Design review: a minibinder against PduA

The target is the propanediol utilization protein PduA, from Bacillota.

Target sequence: MGIAIGLIEVKSLARGLMVADSCLKAAPVDVKIRTTCPGKSLIILTGEIGAVTSAVEHGVTAGGITVISSLILGNLHPDVLPALAGVAAVPSKGALGVLETFSVTAAIKAADTAAKAAVVELLDIRLAYGLGGKGVVIITGGVGAVQAAINAAAQPLKEEGELVDAVVIPSPHPEVWEQLK

Starting binder sequence: DREEELEELRRRLYNTYAAYREFRRRFRRRRRRRRRGRRRGRRREEEEEEEQTRKYYREMIKILIEILQLL

Folding the sequences together gives this model.
């Protein structure tokens, strides 16, 4: 019985508005809509977990074929939350892993998979609201752990057609770390 | 102002996360030392870990929601 965040990613701004309307009518939630790129929108729902769950369910139905994906931030790995807020510290050592996805929701799911697959640190999850609607997950840790996490997260993305790229840099140049700050 | 409020919320989230990370680190150290612990004690210990993790998760969600409302 807690507070949750729900996300619905939609291929259409027009449909996104209808999805938001359905969510608001279905349950007592707060809604924000963000345009992630031309022709895509992200519906952000907040409220009690039961209300968010109901709103997501109704919104996905209303969005139909235009829904790219949905998720609820109630059962993801705890490391995902600070990475979304940009508050994780950037280390100057370790291996660097980067996953890039075509959708915001895919990036969040990939971050969860990566964090569950190996002992790594989630440094950042970038949801490019104005940069083409893509997502980026940045992780660090020991080389073997980073490779395992990247491999585990990339496989479902490949199967779904969501993977833009996945890289592991075992010992990044110090200036690379500076660019992440 | 709004920028200062966001900065305070991000600091609160970071502090909560740091506490969670320290709790997780200490719990893993204790489990390693008591690897052959009694079945009853191990089950209780696992329940404590799950409950405390849920508390940290819930607090981080609350803070993240406050951040999102200011954006």
């Amino acid at each position: 019985m807690g507070i949750a965040i729900g996300l619905i990613e939609v291929k259409s701004l027009a449909r996104g508005l209808m999805v938001a309307d359905s969510c608001l009518k279905a349950a007592p939630v707060d809604v924000k809509i963000r345009t992630t790129c031309p022709g895509k929108s992200l519906i952000i729902l907040t409220g009690e977990i039961g209300a968010v769950t109901s709103a997501v369910e109704h919104g996905v139905t209303a969005g139909g074929i235009t829904v790219i994906s949905s998720l609820i931030l109630g059962n993801l790995h705890p490391d995902v939350l600070p990475a979304l807020a940009g508050v994780a510290a950037v280390p100057s050592k370790g291996a660097l892993g980067v996953l890039e996805t075509f959708s915001v929701t895919a990036a969040i799911k990939a971050a969860d998979t990566a964090a569950k697959a190996a002992v790594v640190e989630l440094l950042d999850i970038r949801l490019a609201y104005g940069l083409g609607g893509k997502g980026v997950v940045i992780i660090t840790g020991g080389v073997g752990a980073v490779q395992a996490a990247i491999n585990a997260a990339a496989q479902p993305l490949k199967e779904e057609g969501e993977l833009v790229d996945a890289v592991v840099i075992p010992s990044p140049h110090p200036e690379v770390w500076e660019q992440l700050k | 102002d709004r920028e200062e409020e966001l900065e305070e919320l991000r600091r609160r989230l970071y502090n909560t996360y740091a506490a969670y990370r320290e709790f997780r680190r200490r719990f893993r150290r204790r489990r390693r030392r008591r690897r052959r612990g009694r079945r009853r004690g191990r089950r209780r210990e696992e329940e404590e870990e799950e409950e405390q993790t849920r508390k940290y998760y819930r607090e981080m969600i609350k803070i993240l929601i406050e951040i999102l409302q200011l954006l």

All structures and binding changes described here are computational predictions, not laboratory measurements.

1. The first variant carries R10K, in the binder's first helix, where Arg10 lies against the target's Val87 and hydrogen bonds to its Ala85 backbone. It is predicted to bind more tightly and becomes the current lead. Lysine keeps the Val87 contact and the positive charge but drops the hydrogen bond, and the binder's Gln69 loses a backbone bond to the target's Lys32. These contacts do not explain the gain.

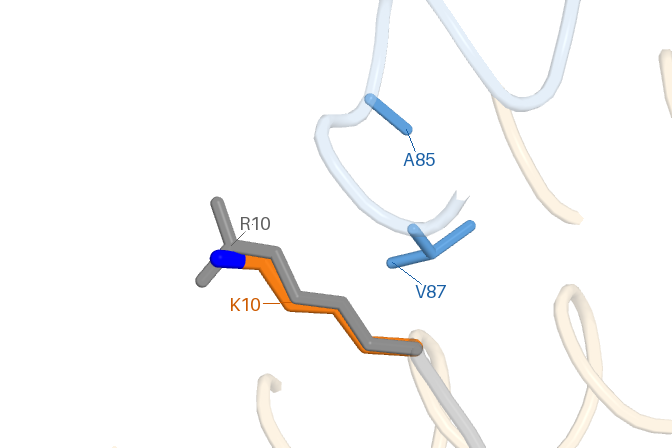
R10K beside the target's Ala85 and Val87, with the old side chain gray, the new one orange and target residues blue. In every panel, a dashed line is a polar contact in that particular model; a bond that most other predictions lack is treated as absent in the text.

2. Y57L changes a tyrosine in the second helix that covers the target's Leu73, Gly74, Leu76, Pro78 and Leu81 and hydrogen bonds to the Leu76 backbone. The modelled interface deteriorates sharply, and the mutation is dropped. Leucine reaches only the target's Leu81, while the binder's Met60 and Ile61 each lose a hydrophobic partner, though Ile61 picks up the target's Ile5. A shorter side chain without a hydroxyl probably leaves this patch poorly covered when nothing else compensates.

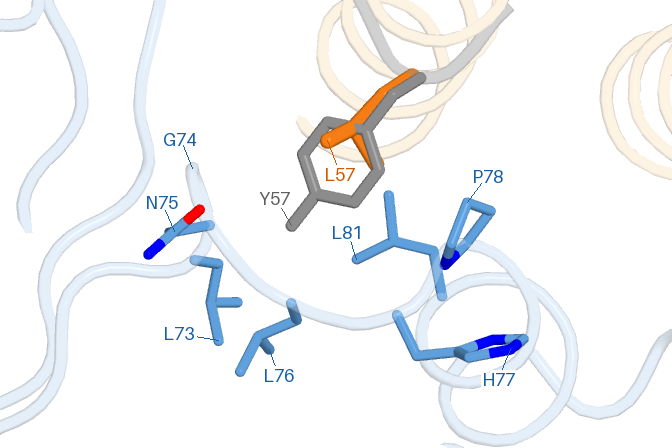
Y57L with the target's Leu73 through Pro78, and Leu81.

3. Y17A, R21S and L68N come together. In the first helix, Tyr17 hydrogen bonds to the target's Asp79 and rests on its Pro82, and Arg21 forms a salt bridge with its Glu121; in the second, Leu68 touches the target's Ile5. The variant is predicted to bind far more weakly and is discarded. It has no reliable bound arrangement, so new contacts cannot be described. Removing polar and hydrophobic contacts from both helices at once is a plausible cause, but no mutation can be singled out.

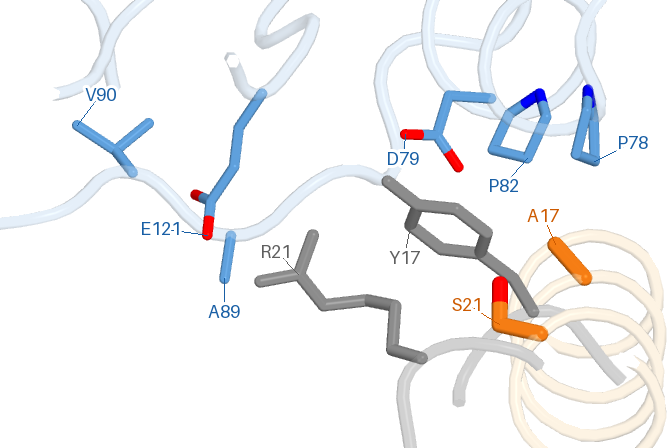
Y17A and R21S near the target's Asp79, Pro82 and Glu121.

4. The next variant combines Y14L, K62E and L71N. Tyr14, in the first helix, grazes the target's Val87; Lys62, in the second, lies on its Ile3; and the terminal Leu71 brushes its Lys32 and Arg34. The combination is expected to hurt and is not kept. Leu14 settles against the target's Val87, Glu62 still meets Ile3, and Asn71 remains marginal. Elsewhere the binder gains some hydrophobic packing, but its Arg24 loses a salt bridge to the target's Asp79 and its Met60 leaves the target's Pro78, which may account for the decline.

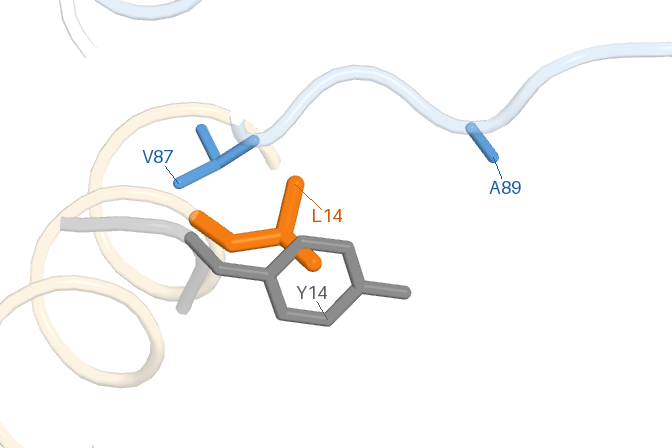
Y14L beside the target's Val87 and Ala89.

5. Y17H replaces the binder tyrosine that contacts the target's Asp79 and Pro82. The modelled interface improves, and this variant, which retains R10K, is now the current lead. Histidine keeps the Asp79 hydrogen bond and the Pro82 contact, adds packing on the target's Ala88 and Ala89, and bonds to the Ala89 backbone. The binder's Tyr14 and Arg21 also make new contacts with that loop. A compact ring with two hydrogen-bonding nitrogens appears well suited to linking an acidic side chain with exposed backbone.

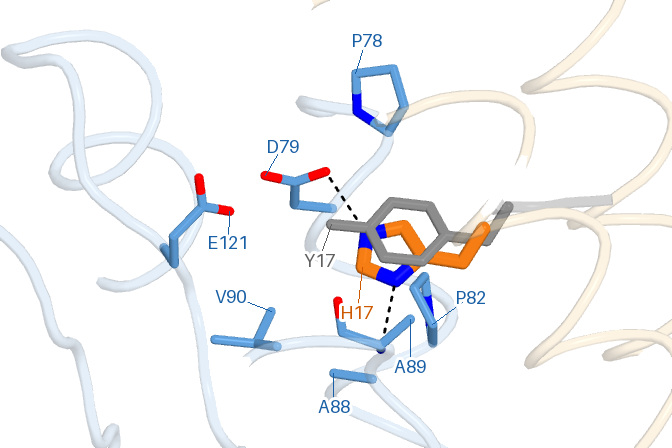
Y17H among the target's Asp79, Pro82, Ala88 and Ala89.

6. Y14H is paired with R58Q and L71Q. Tyr14 now lies along the target's Val87, Ala88 and Ala89, Arg58 in the second helix has no stable partner, and Leu71 makes a backbone hydrogen bond to the target's Arg34. Binding is predicted to tighten, and all three mutations join the current lead. His14 stays on the target's Val87 and Ala89, Gln58 meets its Gly2 and bonds to its Ile3 backbone, and Gln71 only skims the surface. The binder's Tyr57 also gains a bond to the target's Gly74 backbone. This variant cannot show which change matters.

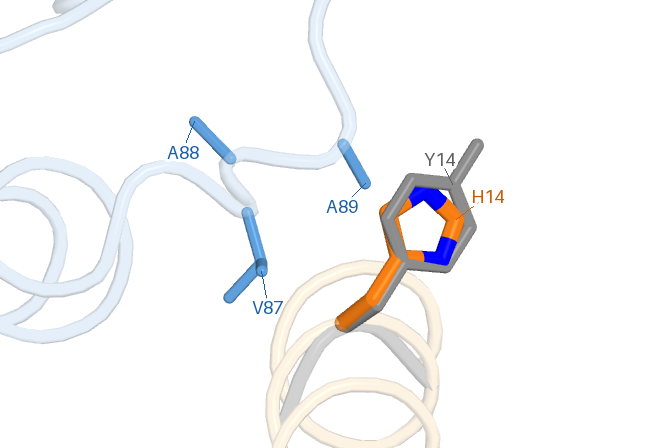
Y14H with the target's Val87, Ala88 and Ala89.

7. This variant makes R21Y, I61L and I65L. Arg21 engages the target's Glu121 and Ala89 backbone; in the second helix, Ile61 sits among the target's Ile3, Ala4, Ile5, Leu73 and Leu81, and Ile65 covers its Ile3, Ile5 and Thr46. It is predicted to bind more weakly, so the current lead stands. Tyr21 turns to the target's Asp79 and Leu61 keeps the same partners, but Leu65 retains only Thr46. The binder's Arg24 also loses its salt bridge to the target's Glu121. Lost charge pairing or a poorer leucine fit could each contribute.

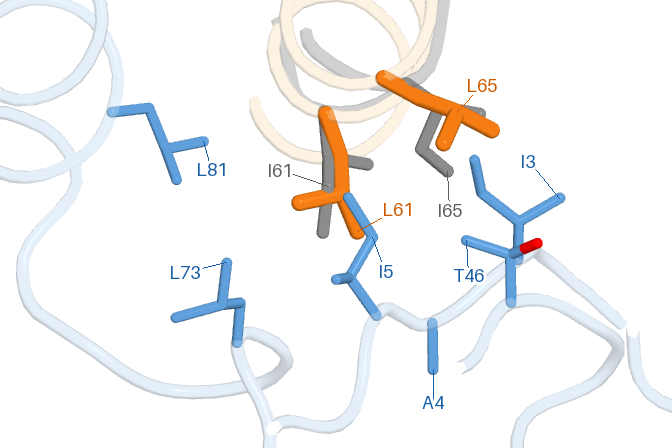
I61L and I65L against the target's Ile3, Ala4, Ile5, Thr46, Leu73 and Leu81.

8. Q58D alters the binder glutamine that touches the target's Gly2 and bonds to its Ile3 backbone. Predicted binding is about the same, and the mutation is not adopted. The shorter aspartate gives up those contacts and only grazes the target's Met1, which suggests that the glutamine's hydrogen bond contributes little.

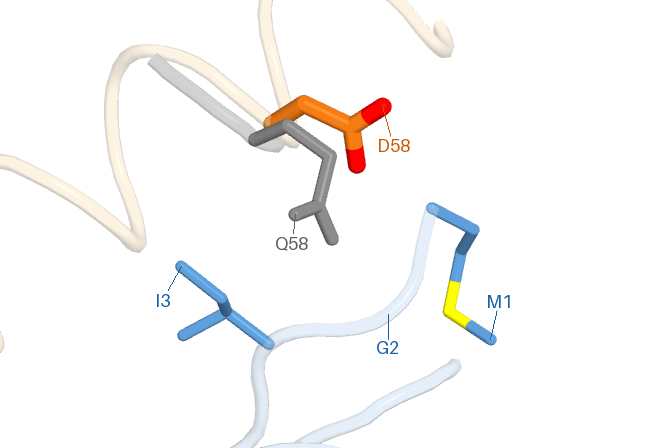
Q58D near the target's Met1, Gly2 and Ile3.

9. Q69F sits at the end of the second helix, where Gln69 makes a backbone hydrogen bond to the target's Lys32. The modelled interface is no better or worse, and glutamine stays. Phenylalanine preserves that bond and spreads over the target's Asp30, Val31, Lys32 and Thr46. This largely polar edge probably offers little reward for an aromatic ring.

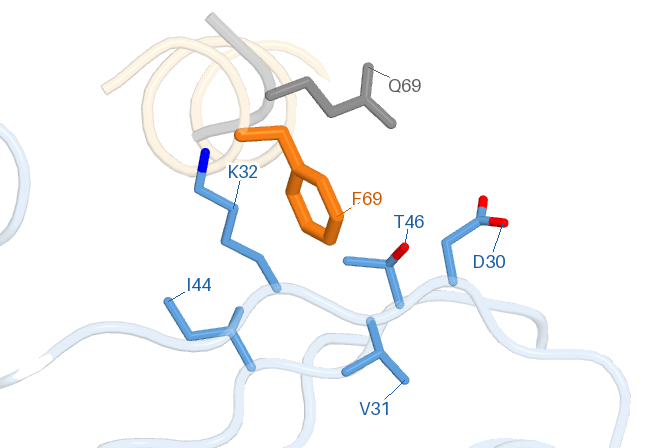
Q69F beside the target's Asp30, Val31, Lys32 and Thr46.

10. Y20T replaces a tyrosine in the first helix that rests on the target's Pro78. The mutation is expected to hurt badly and is rejected. Threonine makes no lasting contact, and the binder's Arg24, Tyr57 and Gln69 lose polar links to the target's Glu121, Gly74 and Lys32, respectively. Aromatic rings pack well against proline, and the widespread losses suggest that this pairing helps seat the whole binder.

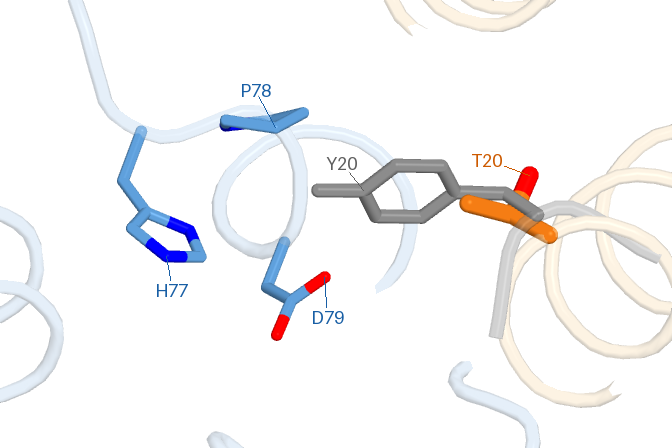
Y20T with the target's His77, Pro78 and Asp79.

11. R35A, M60F and L68I are tested together. Arg35, in the binder's loop, has no steady partner; Met60 lies on the target's Pro78, Leu81 and Pro82; and Leu68 makes a backbone hydrogen bond to its Arg34. Predicted binding hardly moves, and none is carried forward. Ala35 stays clear, Phe60 covers the same patch as methionine, and Ile68 touches the target's Ile5 and Ile44. The binder's Tyr57 gains contact with the target's Leu76 while its Gln58 lets go. The hydrophobic swaps seem tolerated, though gains and losses could be cancelling.

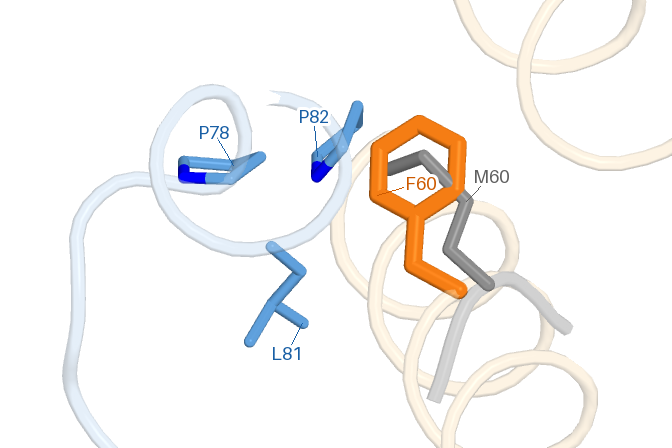
M60F over the target's Pro78, Leu81 and Pro82.

12. R21L, Y57A and L64F affect both helices. Arg21 engages the target's Glu121 and Ala89; Tyr57 bonds to its Leu73 and Gly74 backbone and covers its Pro78 and Leu81; and Leu64 touches its Ile5 and Leu81. The modelled interface holds roughly level, leaving the current lead in place. Leu21 rests on the target's Ala89, Ala57 scarcely reaches Pro78, and Phe64 extends its packing to Leu84 and Ala85. Given the heavy predicted cost of Y57L, the larger Phe64 may be compensating, or the mutations adopted since may have reduced reliance on Tyr57. Neither explanation is tested separately.

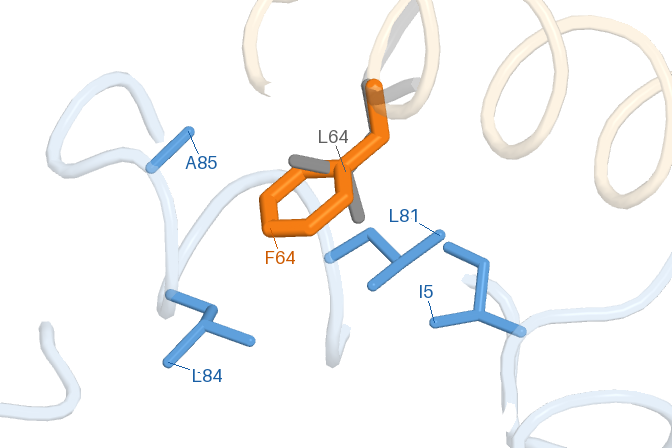
L64F among the target's Ile5, Leu81, Leu84 and Ala85.

13. L13A is combined with Q58E and I65L. Leu13, in the first helix, touches the target's Pro82 and Val87, Gln58 meets its Gly2 and Ile3, and Ile65 covers its Ile3, Ile5 and Thr46. This variant is predicted to bind much more weakly and is set aside. Ala13 loses the target's Pro82, Glu58 loses the backbone bond, and Leu65 loses Ile3. The binder's His14 and His17 also pull away from the target's Ala89 backbone or neighbouring loop surface. Since Q58D was neutral, shrinking Leu13 or reshaping Ile65 is the likelier cause.

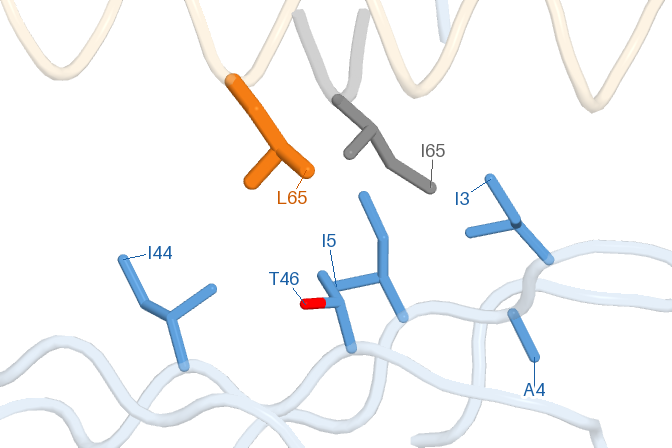
I65L with the target's Ile3, Ala4, Ile5, Ile44 and Thr46.

14. E4A changes a glutamate near the start of the first helix that has no steady contact with the target. It is expected neither to help nor to hurt, and is not kept. Alanine makes no contact either, consistent with a position outside the interface.

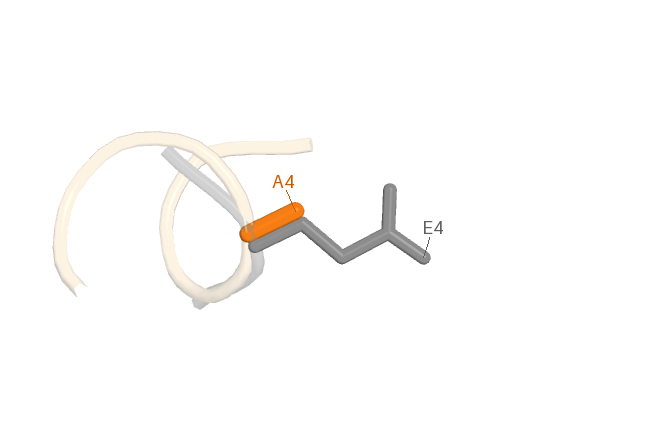
E4A, with no target residue close enough to be drawn.

15. Q58R restores the starting residue in place of the glutamine that contacts the target's Gly2 and Ile3. Predicted binding is essentially unchanged, and the current lead keeps Gln58. Arginine finds no stable partner, while the binder's Gln71 gains a hydrogen bond to the target's Arg34. This reversal suggests that the improvement in variant 6 owes more to Y14H, L71Q or both than to R58Q.

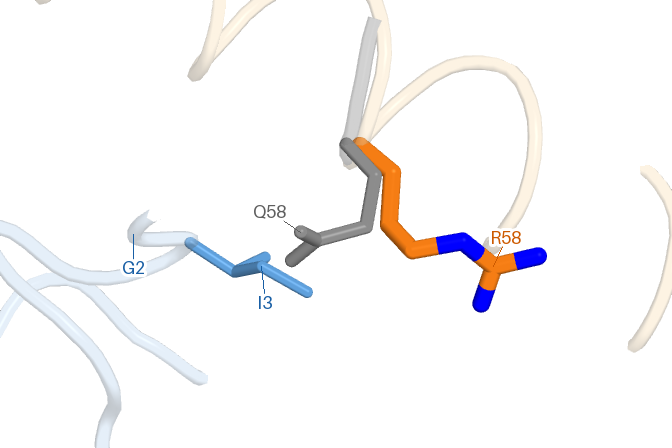
Q58R near the target's Gly2 and Ile3.

16. I65K puts a charged side chain where the binder's isoleucine covers the target's Ile3, Ile5 and Thr46. The modelled interface is about as good as before, and isoleucine is retained. Lysine touches only Thr46, perhaps through its hydrocarbon stem. Losing the other contacts apparently costs little, so that loss alone is unlikely to explain the declines in variants containing I65L.

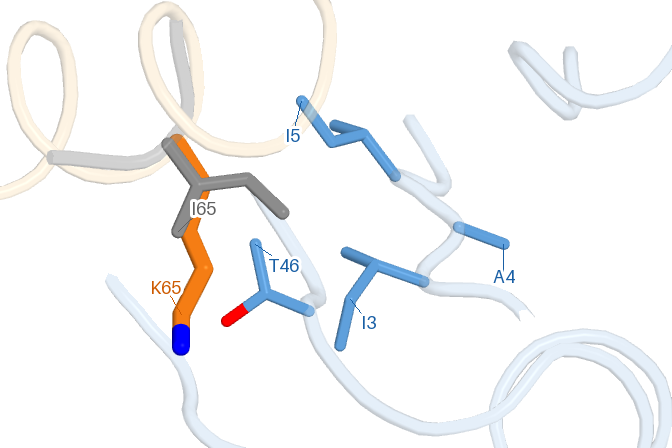
I65K with the target's Ile3, Ala4, Ile5 and Thr46.

The best design overall is variant 6, carrying R10K, Y14H, Y17H, R58Q and L71Q. It is predicted to bind far more tightly than the starting design, and its interface is modelled with confidence.

Final binder sequence: DREEELEELKRRLHNTHAAYREFRRRFRRRRRRRRRGRRRGRRREEEEEEEQTRKYYQEMIKILIEILQLQ

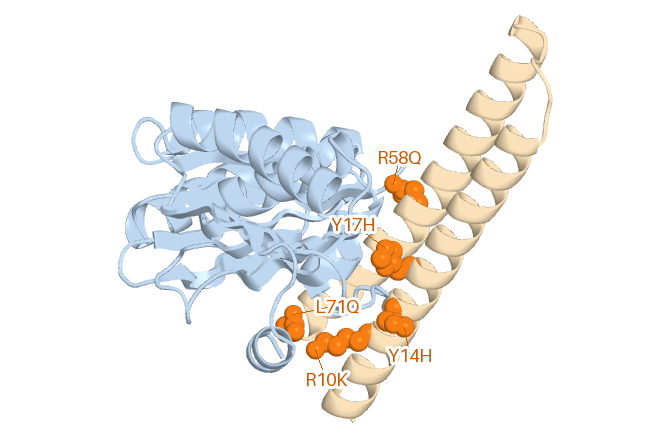
The final complex, with the target pale blue, the binder pale orange and side chains that differ from the start shown as orange spheres.

The predictions favor a binder that covers the target's hydrophobic surface around Ile3, Ile5, Pro78, Leu81 and Pro82 while making polar contacts alongside it. In the first helix, they favor aromatic Tyr20 on the target's Pro78, histidine at 17 to link its Asp79 and Ala89, and lysine over arginine at 10. Leu13 and His14 cover the target's Val87, though neither is tested alone. Arg21 and Arg24 complement the target's acidic Asp79 and Glu121, with Arg21 replaceable in one combination.

In the second helix, hydrophobic side chains at 60, 61 and 64 supply the central packing. Tyrosine is the best-supported choice at 57, because it both packs and reaches the target's backbone; its removal is tolerated only in a variant that also carries R21L and L64F. Binder positions 4, 58 and 69 accept the single changes tried without predicted benefit, as does 65 with lysine.

The predictions argue against threonine at 20, leucine at 57, and stripping positions 17, 21 and 68 together. Alanine at 13 and leucine at 65 deserve caution, although they appear only in combinations.